Q: A tyrosine on the last helix of a DUF3630 family protein from Shewanella lies against both helices of a 70-residue minibinder. How does the interface around it begin?

The target sequence is MTIHWPLLLKAANDKQLMLLDSQEDWLAERDHLKAEALTLIDSQGISYHCQGGVILASGKQIPLSEVVLWVSDYACQNGHFCSAKIGADSLAQLFEMVRYLEAQ

The starting binder is SREEEKEKKKKRVKKKLKDYALFLIGQKQESLVKQFDELLKRLKKADADEIEKIEKEGEKIMEEYNKKNN

Computed backbone of the complex, before any changes:
């Protein structure tokens, strides 16, 4: 199984998003996250879940429109675009938006 | 205080610049997004005068984008 980094990570029942740029980044966060129900999407749109601290392919297709909603909710949680939808045509744009929202 | 007012202005300008960049990412304006990357980097170390200059530079970029795309 080859993960096409970065991964976009979403916890269930949470509007928080996280980008992981490498397996090293995942290992640094793993202990904080392993008890949560996680959905992960790589740069090619392949989805994964986490079981016992291990990333496994999920076989689910997550439509782009759903990821747009995830990023819109995350942006609003961070004080951006609460009354407007984010416009994006690709995961690459959405990943870049998350990176901007994470930046301090 | 003066320090509190500076930090409030810095936070407001940071949010404004991020809003511009997020919009431009959605418009596939890679070159302009890089200009906002540099403005945000400068903002981290900005004093009160520099904060105002950065905000005006960001507004100018958007004014020119809107003029070309309208």
């Amino acid at each position: 199984m080859t993960i096409h980094w970065p991964l976009l990570l979403k916890a269930a029942n949470d509007k928080q998003l996280m980008l992981l740029d490498s397996q090293e980044d995942w290992l640094a966060e793993r202990d904080h996250l392993k008890a949560e129900a996680l959905t992960l999407i790589d740069s090619q749109g392949i989805s994964y879940h986490c079981q016992g601290g291990v990333i496994l392919a999920s076989g689910k297709q997550i439509p782009l429109s759903e990821v747009v909603l995830w990023v819109s909710d995350y942006a609003c949680q961070n004080g951006h675009f609460c009354s407007a939808k984010i416009g994006a045509d690709s995961l690459a744009q959405l990943f870049e938006m998350v990176r901007y929202l994470e930046a301090q | 205080s003066r320090e509190e007012e500076k930090e409030k202005k810095k936070k407001r300008v940071k949010k404004k610049l991020k809003d511009y960049a997020l919009f431009l990412i959605g418009q596939k304006q890679e070159s302009l997004v890089k200009q906002f990357d540099e403005l945000l980097k400068r903002l981290k170390k900005a004093d009160a005068d520099e904060i105002e200059k950065i905000e005006k530079e960001g507004e100018k970029i958007m004014e020119e984008y809107n003029k070309k795309n309208n």

A: All structures and binding effects here are computed, not measured. That tyrosine is the target's Tyr100. The binder's first helix runs past it and its neighbours Met97 and Leu101, reaching a target loop at His80 and Phe81, while the second helix meets Tyr100 through Asp37 and Leu40. Throughout, residues numbered above 70 are the target's and the rest are the binder's. Each trial is compared with the reference, the best design so far.

Q: What does Ile25Arg do in the first trial?

A: Predicted binding is greatly reduced. Ile25 rests against Gln93, Glu96, Met97 and Tyr100, and its backbone hydrogen-bonds to Gln93. Arginine yields no reliable binding arrangement, probably because a charged group suits this snug spot poorly, even with Glu96 nearby.

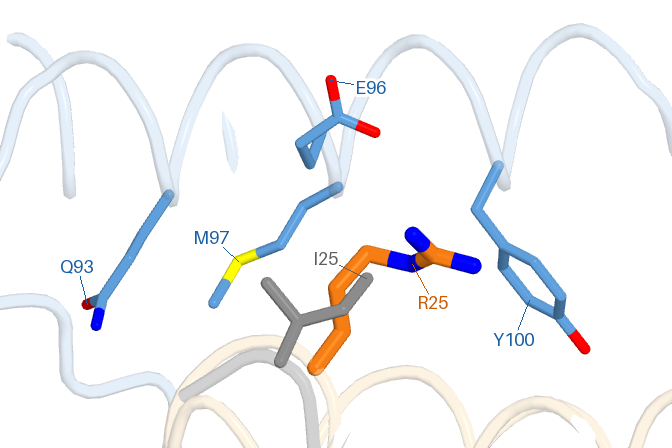
Ile25Arg beside Gln93, Glu96, Met97 and Tyr100, with the old side chain gray, the new one orange and target residues blue. These views use one predicted model apiece and draw its polar contacts as dashes; the text follows the consensus of the predictions, so the two can differ.

Q: And Leu40Phe, on the second helix?

A: Predicted binding is essentially unchanged. Both side chains lie against Tyr100, so an aromatic ring seems to offer nothing beyond leucine's nonpolar surface. The reference keeps leucine.

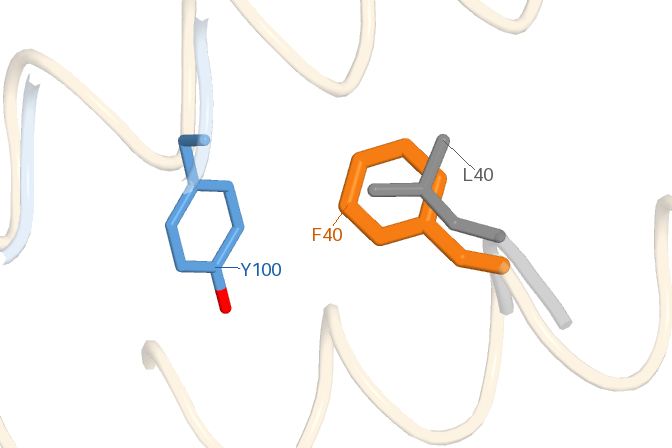
Leu40Phe next to the target's Tyr100.

Q: How does Lys18Arg fare?

A: It underperforms in silico. Both residues touch His80 and Tyr100, but lysine hydrogen-bonds to the backbone of Ala103, whereas arginine bonds to the backbones of Tyr100 and Leu101. The charge is the same, and these contacts do not clearly explain the loss.

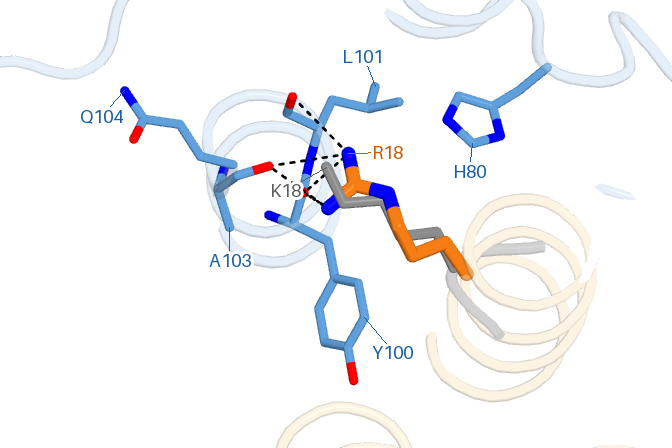
Lys18Arg with His80, Tyr100, Leu101, Ala103 and Gln104.

Q: What comes of Leu22Ile?

A: Predicted binding is improved, and this design becomes the reference. Isoleucine keeps leucine's contacts with Phe81, Met97 and Leu101 but trades His80 for Tyr100, while Lys18 settles against Ala103. Branching closer to the backbone may fit this hydrophobic patch more comfortably.

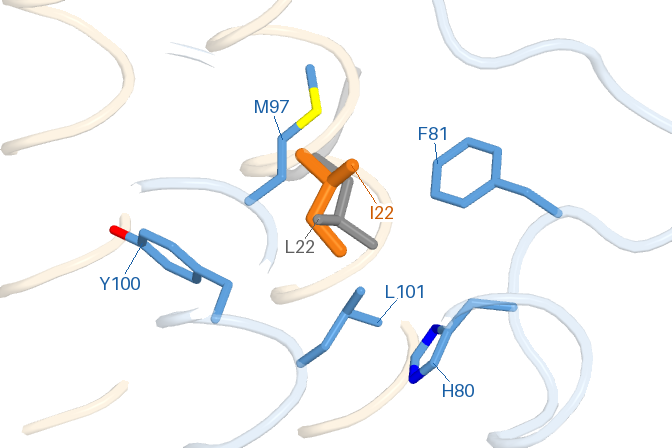
Leu22Ile among His80, Phe81, Met97, Tyr100 and Leu101.

Q: What about Lys14Ser?

A: It is expected to reduce affinity. Lys14 touches the target's terminal Gln104 and hydrogen-bonds to its backbone. Serine, presumably too short to reach, makes no lasting contact, and Lys18 also loses a hydrogen bond to the Tyr100 backbone.

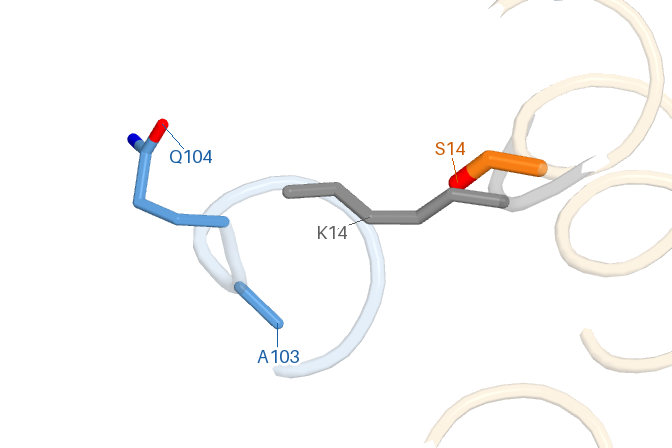
Lys14Ser near Ala103 and Gln104.

Q: How does Asp19Tyr compare?

A: Predicted binding is much stronger, making this the new reference. Aspartate hydrogen-bonds to His80 and touches it and Phe81. Tyrosine instead nestles among Ala75, Phe81, Cys82, Ala84 and Ile86, and hydrogen-bonds to the Ala84 backbone. A large ring with a polar tip plausibly suits this mostly nonpolar pocket.

Nearby, Lys15 and Lys16 gain contact with Phe81, and Lys18 bonds to the Leu101 backbone. Lys14 lets go of Gln104, and Lys15 loses its bond to the Gly79 backbone.

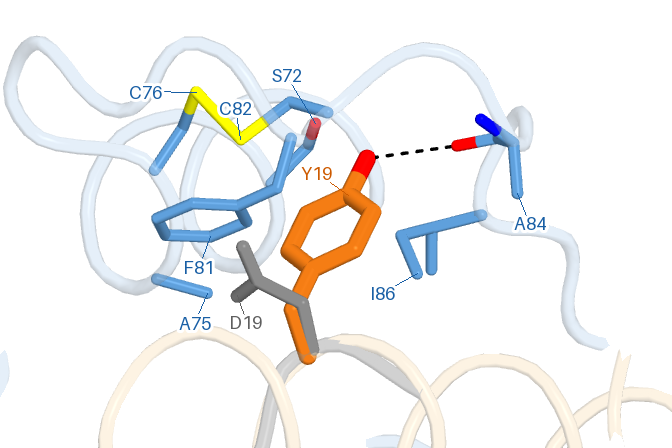
Asp19Tyr with Ala75, Phe81, Cys82, Ala84 and Ile86, the old binder superimposed on the new pose.

Q: With Tyr19 in place, what does Ile22Val do?

A: It is predicted to be harmless, with no real gain. Ile22 now touches Ile86, Met97, Tyr100 and Leu101, and valine reaches them all despite being a carbon smaller. The binder's Phe23 adds contact with Ile86.

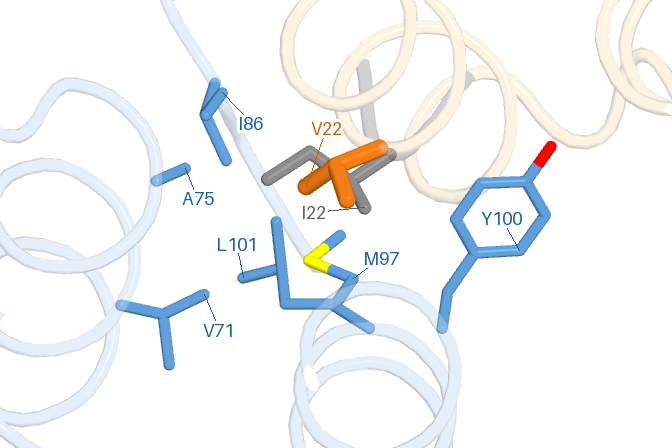
Ile22Val with Ile86, Met97, Tyr100 and Leu101.

Q: And Ile22Ala?

A: Predicted binding is again about the same. Alanine retains only Met97, while Phe23 once more meets Ile86. This suggests that, with Tyr19 present, the interface depends little on filling the space at position 22. The reference keeps isoleucine.

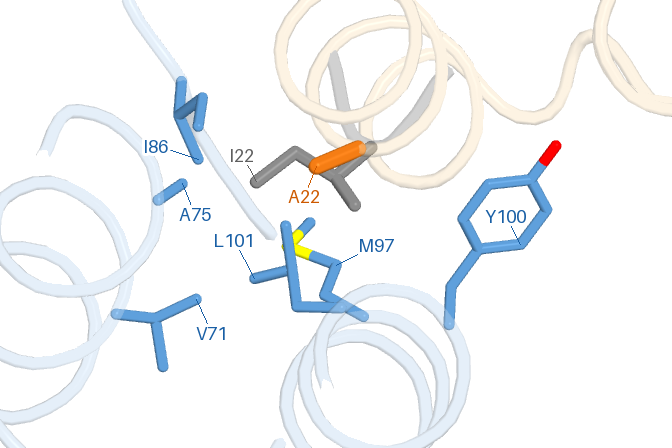
Ile22Ala facing Ile86, Met97, Tyr100 and Leu101.

Q: What happens with Leu40Ala?

A: Predicted binding is far weaker. Alanine cannot maintain leucine's contact with Tyr100. Val33 also leaves Tyr100, Lys15 leaves Phe81, and Phe23 leaves Lys85. Since phenylalanine is tolerated here, hydrophobic bulk probably helps seat the whole binder.

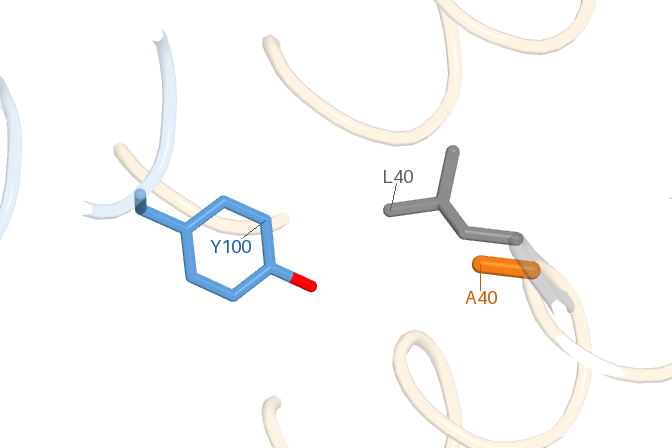
Leu40Ala opposite Tyr100.

Q: What is the effect of Tyr19Arg?

A: It is expected to reduce affinity sharply. Arginine touches only Phe81, giving up the rest of the pocket and the Ala84 hydrogen bond. Lys15 and Lys16 lose Phe81, and Lys18 loses its Leu101 bond. New contacts, Lys14 with Gln104, Ile22 with Phe81 and Ile25 with Gln93, do not compensate. Like aspartate, arginine seems a poor match for a nonpolar pocket.

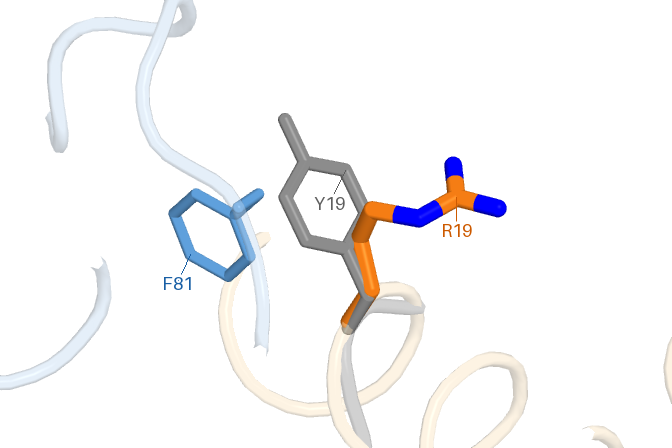
Tyr19Arg beside Phe81, with the old binder overlaid on the new pose.

Q: How does Ile22Trp turn out?

A: It underperforms the reference in silico. Tryptophan keeps isoleucine's partners, adds Ala75, Phe81 and Ala84, and hydrogen-bonds to the Met97 backbone. But the binder moves: Lys15 and Lys16 leave Phe81, Lys18 exchanges Tyr100 for Gln104, and Lys28 meets Gln93. The ring may be crowding the space that Tyr19 uses.

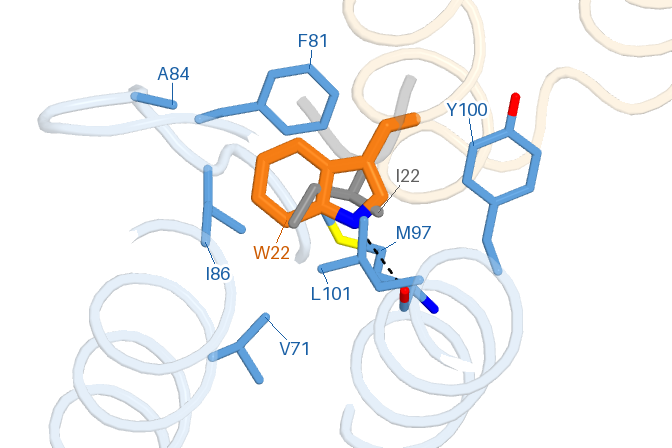
Ile22Trp among Phe81, Ala84, Ile86, Met97, Tyr100 and Leu101.

Q: What about Ile25Leu?

A: Predicted binding is effectively unchanged, so isoleucine stays. Leucine preserves the contacts with Glu96, Met97 and Tyr100 and the backbone hydrogen bond to Gln93. Either branching pattern seems to serve at this size and hydrophobicity.

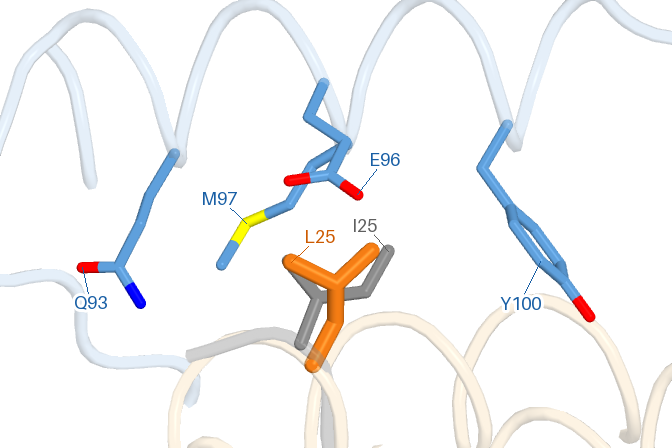
Ile25Leu against Gln93, Glu96, Met97 and Tyr100.

Q: And Phe23Val?

A: The substitution is predicted to be neutral and is not carried forward. Phenylalanine touches Ala84 and Lys85 in the target loop, and valine only Ala84. The ring's extra reach apparently contributes little.

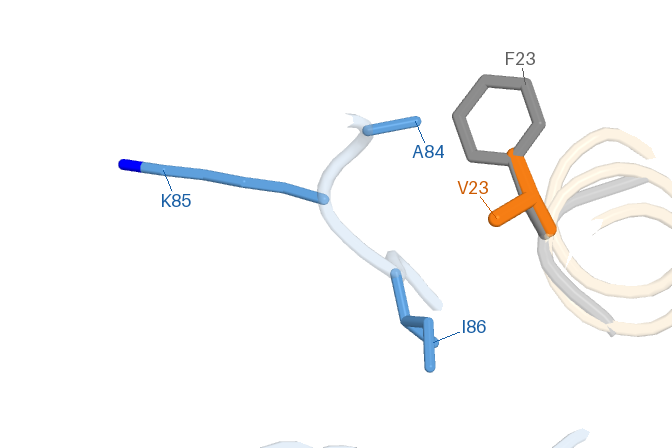
Phe23Val near Ala84, Lys85 and Ile86.

Q: What does Asp37Phe do?

A: It is predicted to be very harmful. Asp37 hydrogen-bonds to Tyr100, presumably through the tyrosine's hydroxyl. With phenylalanine, the complex cannot be modelled with confidence. The lost bond, the added bulk or both could be responsible.

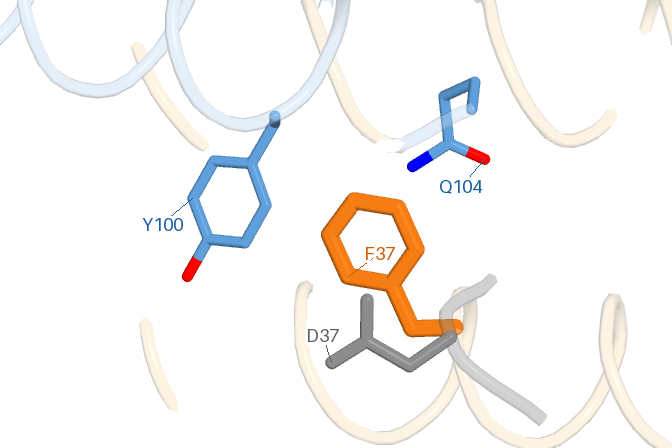
Asp37Phe with Tyr100 and Gln104.

Q: How does Ile25His fare?

A: Predicted binding is much weaker. Where isoleucine fits against Glu96, Met97 and Tyr100, histidine leaves the binder without a dependable placement. A flat, polar ring is probably a poor stand-in for an aliphatic side chain.

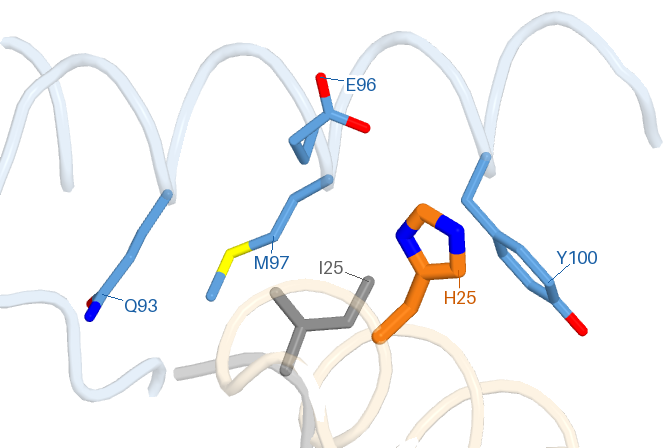
Ile25His alongside Gln93, Glu96, Met97 and Tyr100.

Q: And Ile25Thr?

A: It too underperforms badly in silico, with no trustworthy arrangement to inspect. Threonine branches like isoleucine but is shorter and carries a hydroxyl. Together with the other variants, this suggests that the surface around Met97 and Tyr100 needs a substantial nonpolar partner at position 25.

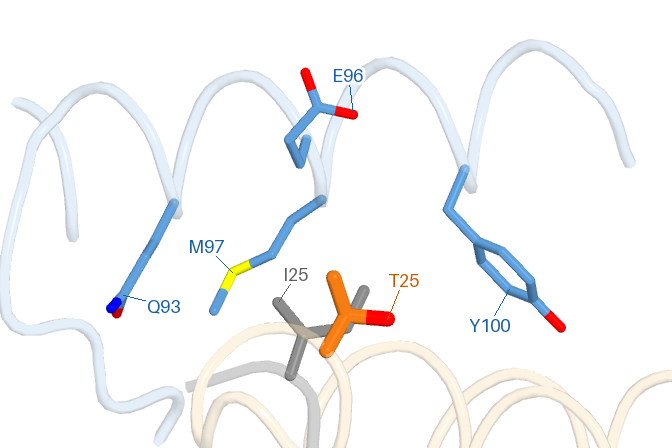
Ile25Thr by Gln93, Glu96, Met97 and Tyr100.

Q: What comes of Ile22Phe?

A: Predicted binding is greatly reduced. Phenylalanine adds Val71, Ala75 and Phe81 to isoleucine's contacts, but the binder is displaced. Lys15 and Lys16 lose Phe81, and Lys18 leaves Tyr100 to hydrogen-bond with Gln104. A rigid ring again seems to disturb the fit, though the contacts do not explain why it costs more than the larger tryptophan.

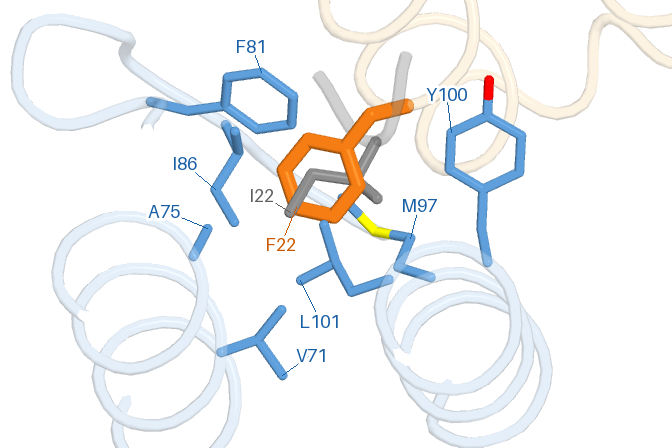
Ile22Phe among Val71, Ala75, Phe81, Ile86, Met97, Tyr100 and Leu101.

Q: What about Lys44Ile?

A: Predicted binding is practically unchanged, and lysine stays. On the second helix, Lys44 only grazes Gln104, and isoleucine makes no persistent contact. The position seems too peripheral to matter much.

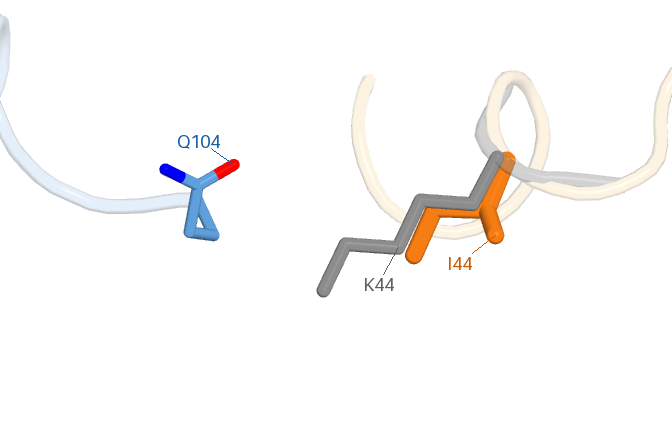
Lys44Ile near Gln104.

Q: Which design is best overall?

A: The one carrying Asp19Tyr/Leu22Ile. Its predicted binding is far stronger than the starting binder's, and its interface is modelled with confidence.

Its sequence is SREEEKEKKKKRVKKKLKYYAIFLIGQKQESLVKQFDELLKRLKKADADEIEKIEKEGEKIMEEYNKKNN

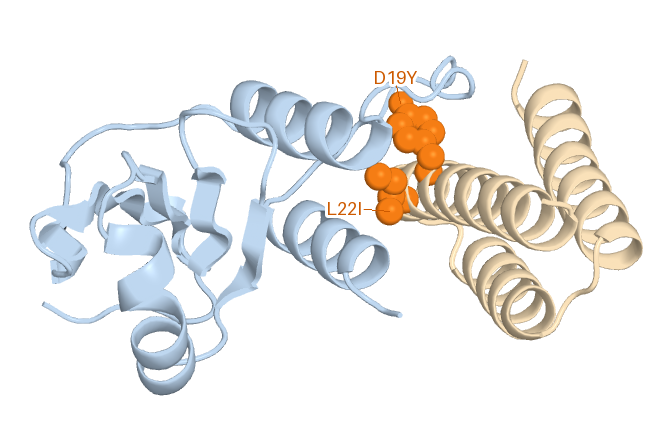
The final complex, with the target pale blue, the binder pale orange and the side chains that differ from the start as orange spheres.

Q: What does this target want from a binder?

A: The predictions favor a tyrosine at position 19, filling the pocket formed by Ala75, Phe81, Cys82, Ala84 and Ile86 and hydrogen-bonding to its backbone. They also favor surrounding Tyr100 with isoleucine or leucine at 25, a bulky hydrophobic residue at 40 and a hydrogen-bonding aspartate at 37.

Position 22 does best with a compact aliphatic side chain: isoleucine, valine or alanine. Lysine is preferred to arginine at 18 and to serine at 14, although both comparisons precede Tyr19. Positions 23 and 44 tolerate the substitutions tried.

The predictions argue against charge at 19, polar or charged residues at 25, aromatic rings at 22, phenylalanine at 37 and shrinking 40 to alanine. Extra contacts are not expected to help when they come with the binder being pushed out of place.